The target was a 3-hydroxyacyl-[acyl-carrier-protein] dehydratase, an enzyme of fatty acid synthesis, from an unclassified Mucilaginibacter. Its site spanned helices, strands and neighbouring loops, and mixed nonpolar surface with polar side chains and accessible backbone.

Target sequence: MLQQHLFTFTDLQTEGDIVKTNIKLNPLHPIFKGHFPDNPILPGVCMMQMVKEVAEAYINKKIKLVLGQDLKFLSVINPEENTIIQIELKINIEGEEIRIGAQLLDNANVFFKFKGTFELCPIVL

Starting minibinder, 89 residues: MAYDYSFSGKPLSKAELARFIAYDFVDSVPIVLGDEEGEKEFVEFLKEFLENLLGVDASESEERFLAYLKKGPEEAKELIAKEIEKLMN

Computed backbone of the complex, before any changes:
């Protein structure tokens, strides 16, 4: 499936209450073929998916986005120029409510800022 | 051309979030309109994305998404937004 091969990330590191990892983009992913042959651009929905997947890896539970509180797209991400992206998350858990603040960045730029509320996905037993 | 997906600092309503997802998806993900196999691949990707991000069951929406694509991308994104909002409720 298209989504399975778009990005990977390494083991998570924690520094205080901040969860960190590096995302490696796949510049050859088919999603980039249709968005400007000379200037591929990472879609905003994919950035939201990255936040969710990194958070799930940290929490070790499935979650779903229920409220987008702040989404800021500050600079475009070209996977050929920005192949390695840092992601940092601050995760606050109150019962089944999970508030996440996140950034996608590198040494020079902040590309994306996110604040949203997630909930634990129900598990059918 | 700059891709300025800027939202204010205000929380998004479910309708606004659904609309953002639908628009960003349709504008960003390659669609081979008129090609049945390409349309099915697009809908499968959309369905998996919605199920993964929003935790919704989009299996019954698959046929509706396919029908919406046949109306062209501008109309399709509006109809997809409404379907996503319904799935979120």
């Amino acid at each position: 499936m298209l989504q399975q091969h778009l990005f990977t990330f390494t083991d998570l590191q924690t520094e205080g209450d901040i969860v960190k990892t590096n995302i490696k983009l796949n510049p050859l992913h088919p999603i980039f073929k249709g968005h400007f042959p000379d200037n591929p651009i990472l879609p905003g929905v994919c950035m939201m998916q990255m936040v969710k997947e990194v958070a799930e890896a940290y929490i070790n539970k499935k979650i779903k986005l229920v409220l987008g509180q702040d989404l800021k797209f500050l600079s475009v991400i070209n996977p050929e120029e920005n192949t390695i992206i840092q992601i940092e998350l601050k995760i606050n858990i109150e019962g089944e409510e999970i508030r996440i603040g996140a950034q996608l960045l590198d040494n020079a730029n902040v590309f994306f800022k996110f604040k949203g509320t997630f909930e634990l996905c129900p598990i059918v037993l | 051309m700059a891709y300025d997906y800027s939202f204010s600092g205000k929380p998004l309503s479910k309708a606004e979030l659904a609309r953002f997802i639908a628009y960003d998806f349709v504008d960003s993900v390659p669609i081979v309109l008129g090609d049945e196999e390409g349309e099915k691949e697009f809908v499968e990707f959309l369905k998996e994305f919605l199920e993964n991000l929003l935790g919704v069951d989009a299996s019954e929406s698959e046929e509706r998404f396919l029908a919406y694509l046949k109306k062209g991308p501008e109309e399709a994104k509006e109809l997809i937004a409404k379907e996503i909002e319904k799935l979120m409720n």

All structures and binding outcomes described here were computed, not measured.

Initially, the binder's first helix placed F20 against target G44, M48, L71 and F73, while binder D24 hydrogen-bonded to the backbone of target G44 and V45. Binder L12, in a loop, and L53, in the second helix, paired their backbones with target G68 and L65, respectively. This design served as the first lead, and each step edited the current lead and was compared with it.

Step 1, F7→A + L12→I, left predicted binding about the same. Binder F7 had only grazed target L71, and alanine made no stable contact. Binder I12 preserved the backbone hydrogen bond to target G68 and added packing against G68 and L71, while binder D4 met target K72. These loop changes brought no net benefit and were not kept.

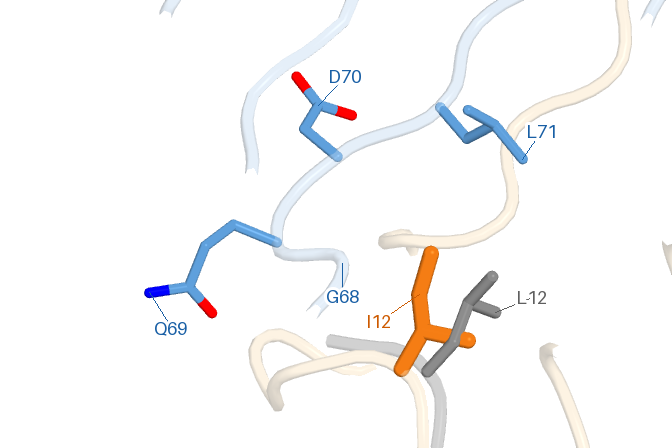
L12→I is shown with the old side chain in gray, the new one in orange, and target G68, Q69, D70 and L71 in blue. Only one of the repeated predictions is pictured each time, with dashes for its possible hydrogen bonds; a bond that most other predictions lack is treated as absent in the text.

In step 2, F45→Y + L54→D was predicted to bind far worse. Binder F45 had rested against target L2 and I31, and binder L54 had brushed target K64 and L65. The variant could not be placed reliably, so its contacts were unknown. Bringing a hydroxyl and a charge near nonpolar surface may have been costly, but neither edit could be blamed individually. Both were discarded.

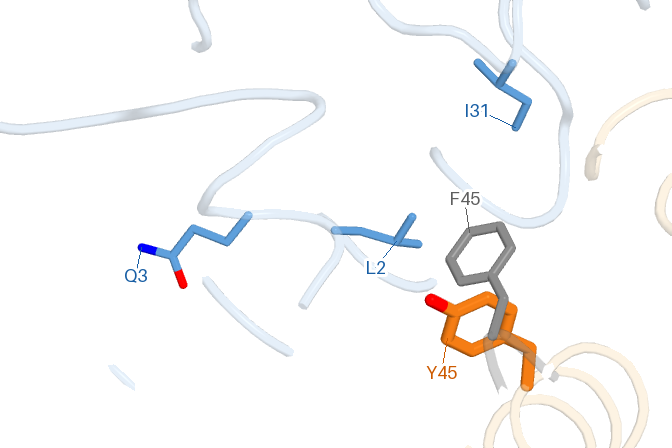
F45→Y is shown beside target L2, Q3 and I31.

Step 3 introduced D27→S + F49→H, and the predicted effect was negative. Binder residue 27 remained peripheral, skimming target H35 before and both H35 and F36 afterwards. Binder H49 retained the phenylalanine's contact with target V45 and reached Q49, and binder I21 also settled against target V45. The added contacts did not explain the decline, and the current lead stood.

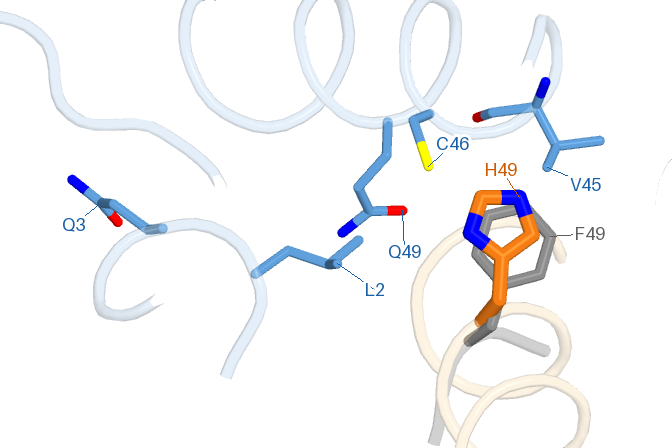
F49→H appears with target L2, Q3, V45, C46 and Q49.

With L54→Y in step 4, the design was expected to be a weaker binder. Tyrosine packed against target L65, where leucine had made only glancing contact with K64 and L65. Although new contacts formed elsewhere, binder L53 lost its packing against target K52, and binder P30 left target I31. Accommodating the ring may have disturbed useful interactions. Leucine was retained.

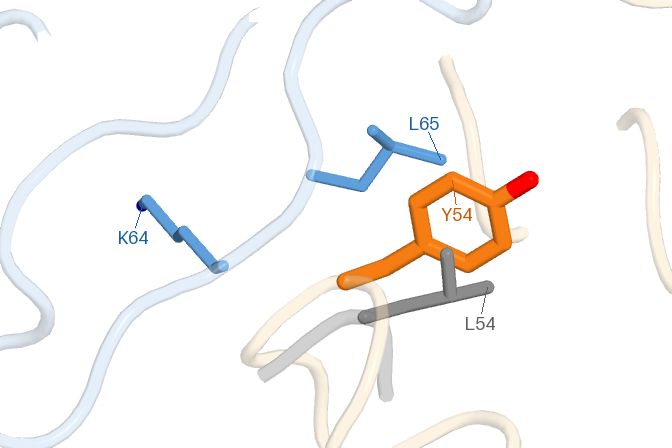
L54→Y is drawn next to target K64 and L65.

Step 5, L17→Y, had a large negative predicted effect. Binder L17, in the first helix, had lain just within reach of target M48, L65 and G68. No dependable arrangement of the complex emerged with tyrosine. One possible reading was that, despite those light contacts, the position had no room for a larger ring with a polar tip. The edit was dropped.

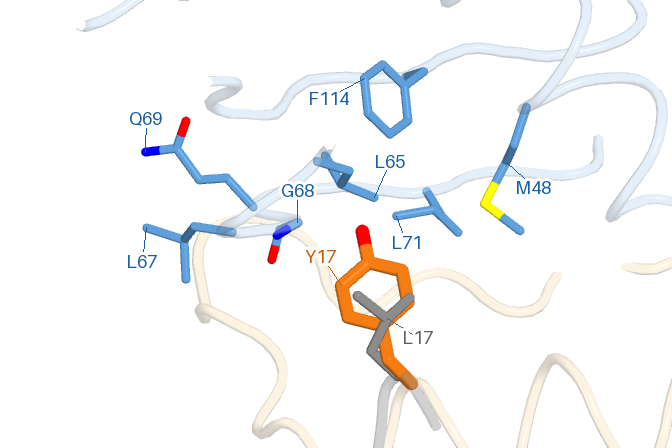
L17→Y is shown among target residues including M48, L65, G68 and L71.

F45→L, in step 6, was predicted to be harmless, though no improvement. Leucine gave up the phenylalanine's packing against target L2 and I31, while binder S6 gained a backbone hydrogen bond with target L71. Either the ring was dispensable in this design or the new bond offset its loss. The current lead kept F45.

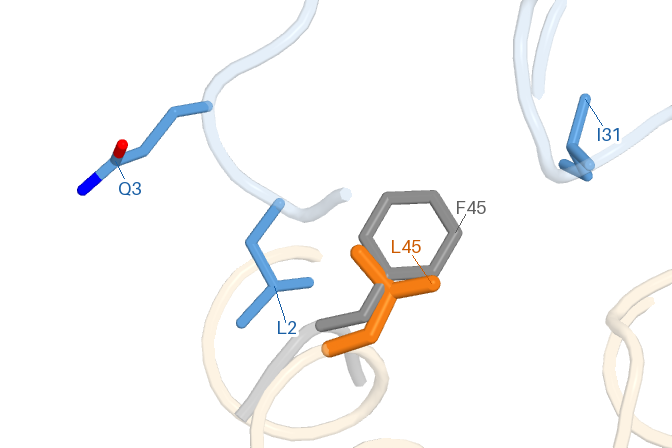
F45→L appears alongside target L2, Q3 and I31.

In step 7, D24→S was predicted to be harmful. The aspartate had packed against target G44 and V45 and hydrogen-bonded to their backbone, whereas serine only packed against V45. A carboxylate is well suited to accepting hydrogen bonds from backbone amides, and the shorter, neutral serine probably could not do the same job. New packing by binder F20 and F49 did not compensate, and D24 stayed.

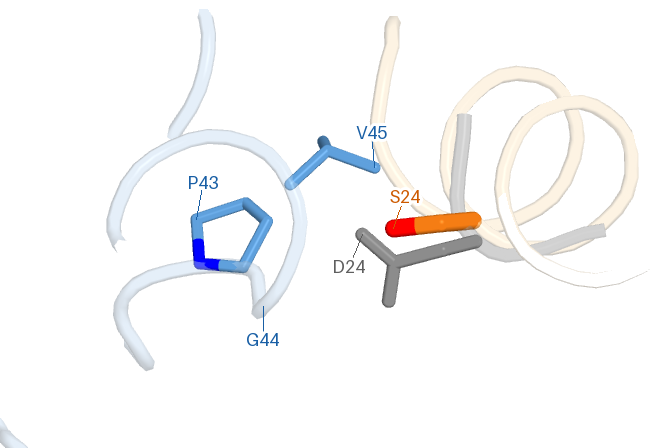
D24→S is shown with target P43, G44 and V45.

Step 8 made V29→Y, which was level with the current lead by the score. Valine in this binder loop had leaned on target I31, but tyrosine scarcely met it, and binder P30 lost contact with the same residue. The larger side chain thus supplied no additional packing and was not adopted.

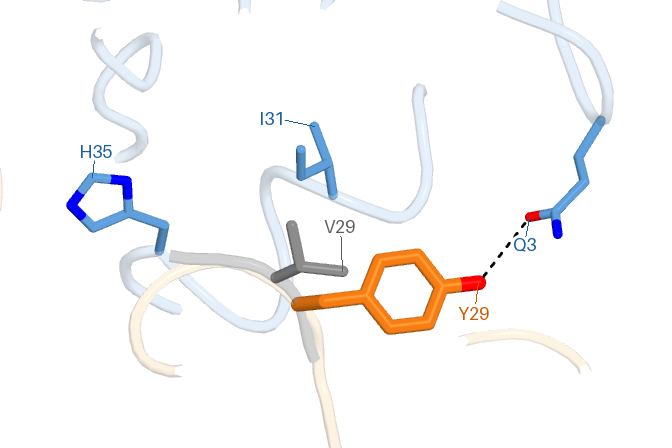
V29→Y is drawn near target Q3, I31 and H35.

Step 9, F49→T, was predicted to bind better. Threonine lay against target V45, as phenylalanine had, but the binder shifted on the target. Binder I21 now reached target V45, and binder D24 and V29 met target P43, while binder S28 left target H35. The small, branched side chain in the second helix may have allowed the first helix to seat more favourably. Histidine, tried earlier with another edit, had kept a ring at this position. The T49 variant became the current lead.

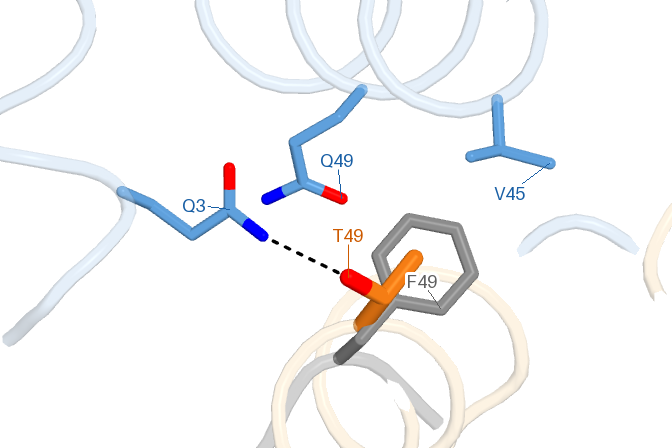
F49→T appears with target Q3, V45 and Q49.

For K10→R in step 10, the predicted effect was neutral. Both positively charged side chains made only marginal contact with target Q69, consistent with a conservative exchange at the rim. Binder V29 lost packing against target I31, and binder F45 against target H29, without evident cost. Lysine remained.

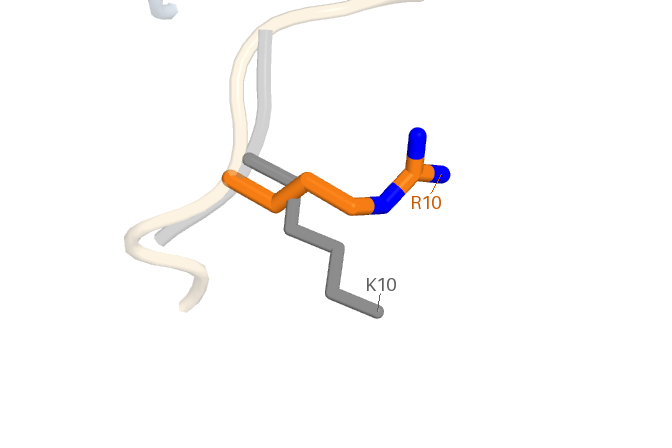
K10→R is shown with no target residue close enough to draw.

Step 11, Y3→W, made little difference to predicted binding. Neither aromatic residue engaged the target consistently from the binder's N-terminal loop, so the larger ring apparently had nothing to bury itself against. Binder F45 again lost contact with target H29. The current lead was unchanged.

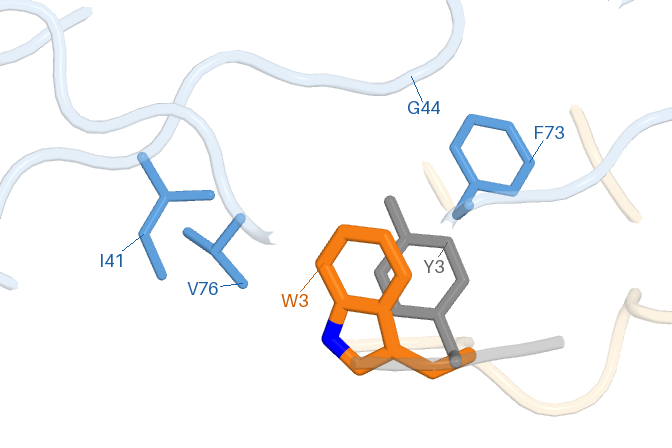
Y3→W is drawn with target I41, G44, F73 and V76.

In step 12, Y3→A was expected to bind about as well as the current lead. Where tyrosine had no lasting contact, alanine formed a hydrogen bond through its backbone to target K90. Binder V29 and F45 lost the same contacts as in step 10. Tolerance of both alanine and tryptophan suggested that this side chain mattered little, and the edit was not carried forward.

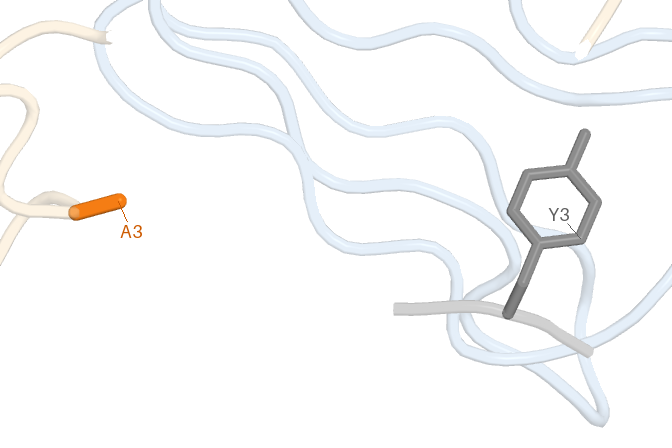
Y3→A is shown with the old binder laid onto the new pose and no target residue near enough to draw.

Step 13 combined Y3→L + D4→L and was inferior by the score. Neither original residue had held a stable contact. Binder L3 now brushed target F73 and L74, binder L4 packed along target F73 through V76, and binder L4 and Y5 both formed backbone hydrogen bonds with target F73. Meanwhile, binder L12 lost packing against target G68. The contacts offered no clear explanation, and a more engaged terminus did not yield a better prediction. Both edits were set aside.

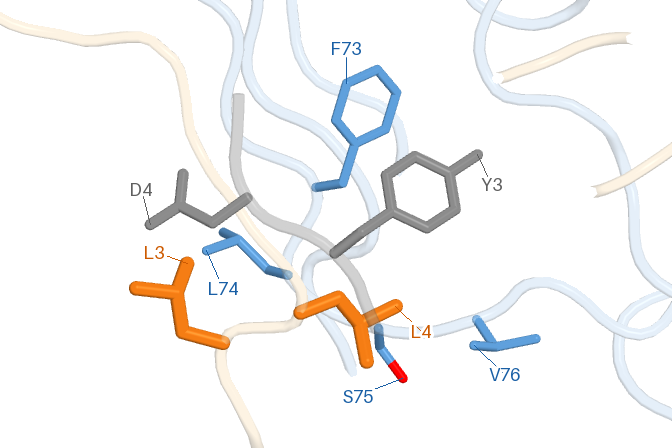
Y3→L + D4→L appears beside target F73, L74, S75 and V76, with the old binder laid onto the new pose.

Step 14, E41→L + N52→S, gave a design expected to be a stronger binder. Binder E41 had lacked a consistent partner, whereas leucine packed against target P30. Binder S52 kept the backbone hydrogen bond that asparagine had made to target K52 and added side-chain hydrogen bonds to target Q49 and K52. Binder L12, V29 and P30 each lost some packing. The nonpolar contact with proline and the well-placed hydroxyl were both plausible contributors, but their effects were not separated. Both edits entered the current lead.

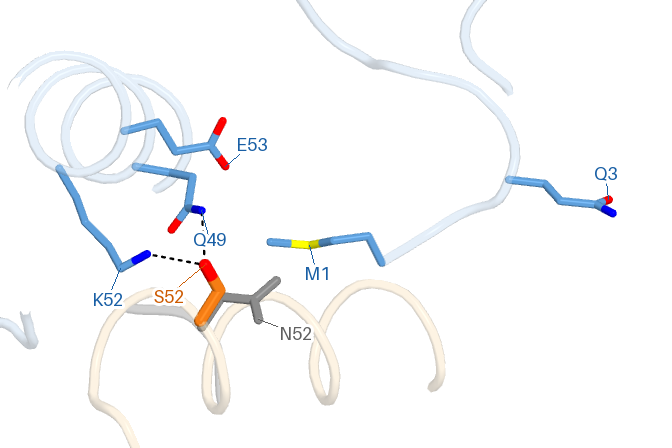
N52→S is shown with target M1, Q3, Q49, K52 and E53.

L12→F, in step 15, was predicted to bind worse. The backbone hydrogen bond to target G68 survived, but packing moved from target L71 to G68 and Q69. Binder S28 also exchanged target P43 for H35. Since isoleucine had contacted target L71 and been tolerated in step 1, an aliphatic side chain may have fitted this nonpolar spot better than a ring. Leucine was kept.

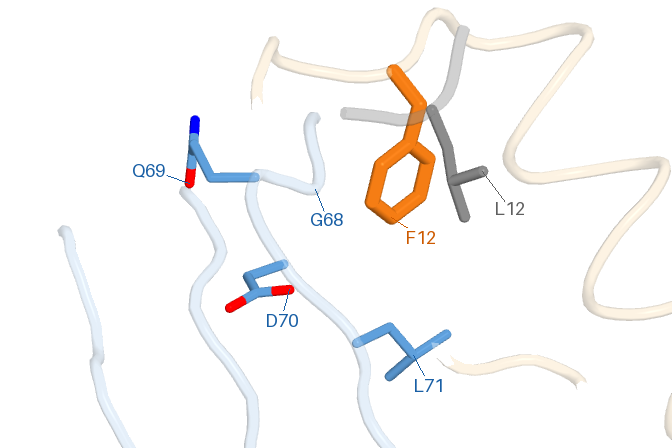
L12→F is drawn along target G68, Q69, D70 and L71.

Step 16 introduced M1→Q, with no appreciable predicted effect. Although binder M1 had touched target F36 in the starting design, it had no persistent contact in the current lead, and neither did glutamine. The edit was not retained.

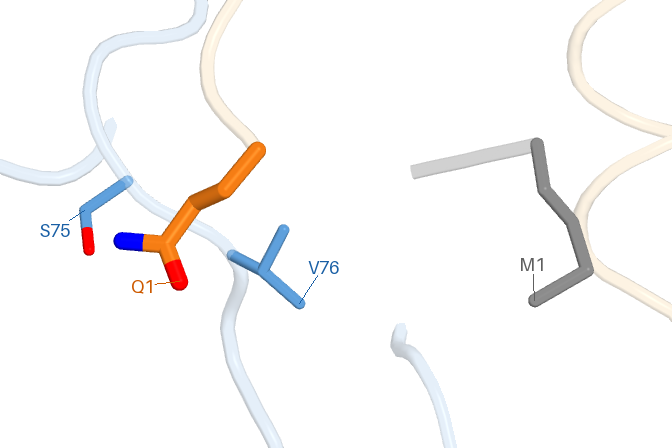
M1→Q appears near target S75 and V76, with the old binder laid onto the new pose.

In step 17, V29→I was predicted to be helpful. By this stage binder V29 only grazed target I31 and P43. Isoleucine packed against target P43, and binder F20 gained contact with target V45, although binder L12 lost its packing against target L71. The additional carbon probably closed a small nonpolar gap beside the proline while preserving the branched shape. This variant became the current lead.

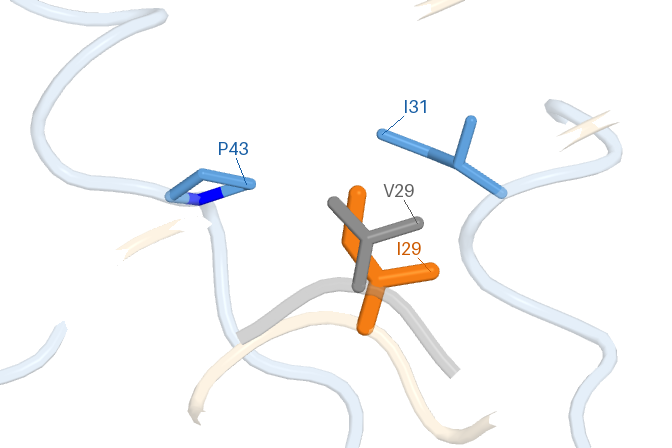
V29→I is shown beside target I31 and P43.

Step 18, I29→W, was inferior by the score. Tryptophan lay against target I31 instead of P43, and binder F45 lost contact with target H29. Like tyrosine earlier, it offered no gain, suggesting that aromatic bulk here could not reproduce isoleucine's fit against the proline. Isoleucine stayed.

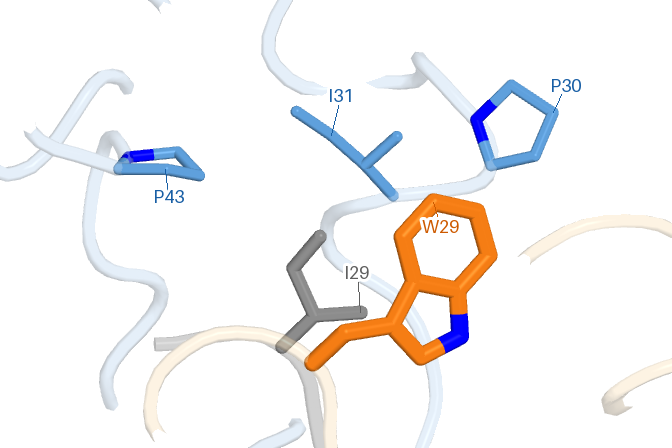
I29→W appears with target P30, I31 and P43.

The best design overall was that of step 17, carrying V29→I + E41→L + F49→T + N52→S. It was predicted to bind far better than the starting design, and its interface was modelled with confidence.

Final sequence: MAYDYSFSGKPLSKAELARFIAYDFVDSIPIVLGDEEGEKLFVEFLKETLESLLGVDASESEERFLAYLKKGPEEAKELIAKEIEKLMN

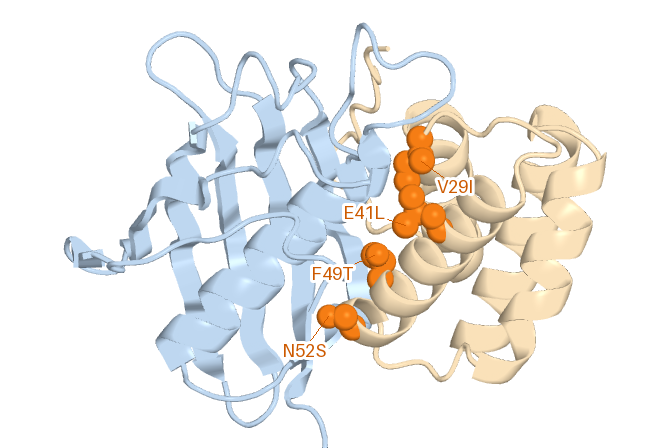
The whole final complex is shown with the target in pale blue, the binder in pale orange and the side chains that differ from the start as orange spheres.

Taken together, the predictions favoured a binder whose first helix covered target P43, G44 and V45. Aspartate at binder position 24 supplied hydrogen bonds to the target backbone, surrounded by nonpolar packing from binder F20, I21 and F25, which were never edited. Binder L12 and L53 provided backbone pairing with target G68 and L65. Around this centre, the preferred binder side chains were modest in size: isoleucine at 29 against target P43, and threonine at 49 against target V45. Leucine at 41 against target P30 and serine at 52 bonding to target Q49 and K52 were favoured as a pair. Binder F45 packed broadly in the final model, although leucine had been tolerated there earlier.

The predictions disfavoured shortening binder D24 to serine, and placing phenylalanine at binder position 12, tyrosine at 17 or 54, or tryptophan at 29. Edits at binder positions 1, 3, 4 and 10 offered no advantage, even when they created contacts. The models generally preferred a close fit and well-placed hydrogen bonds to added bulk.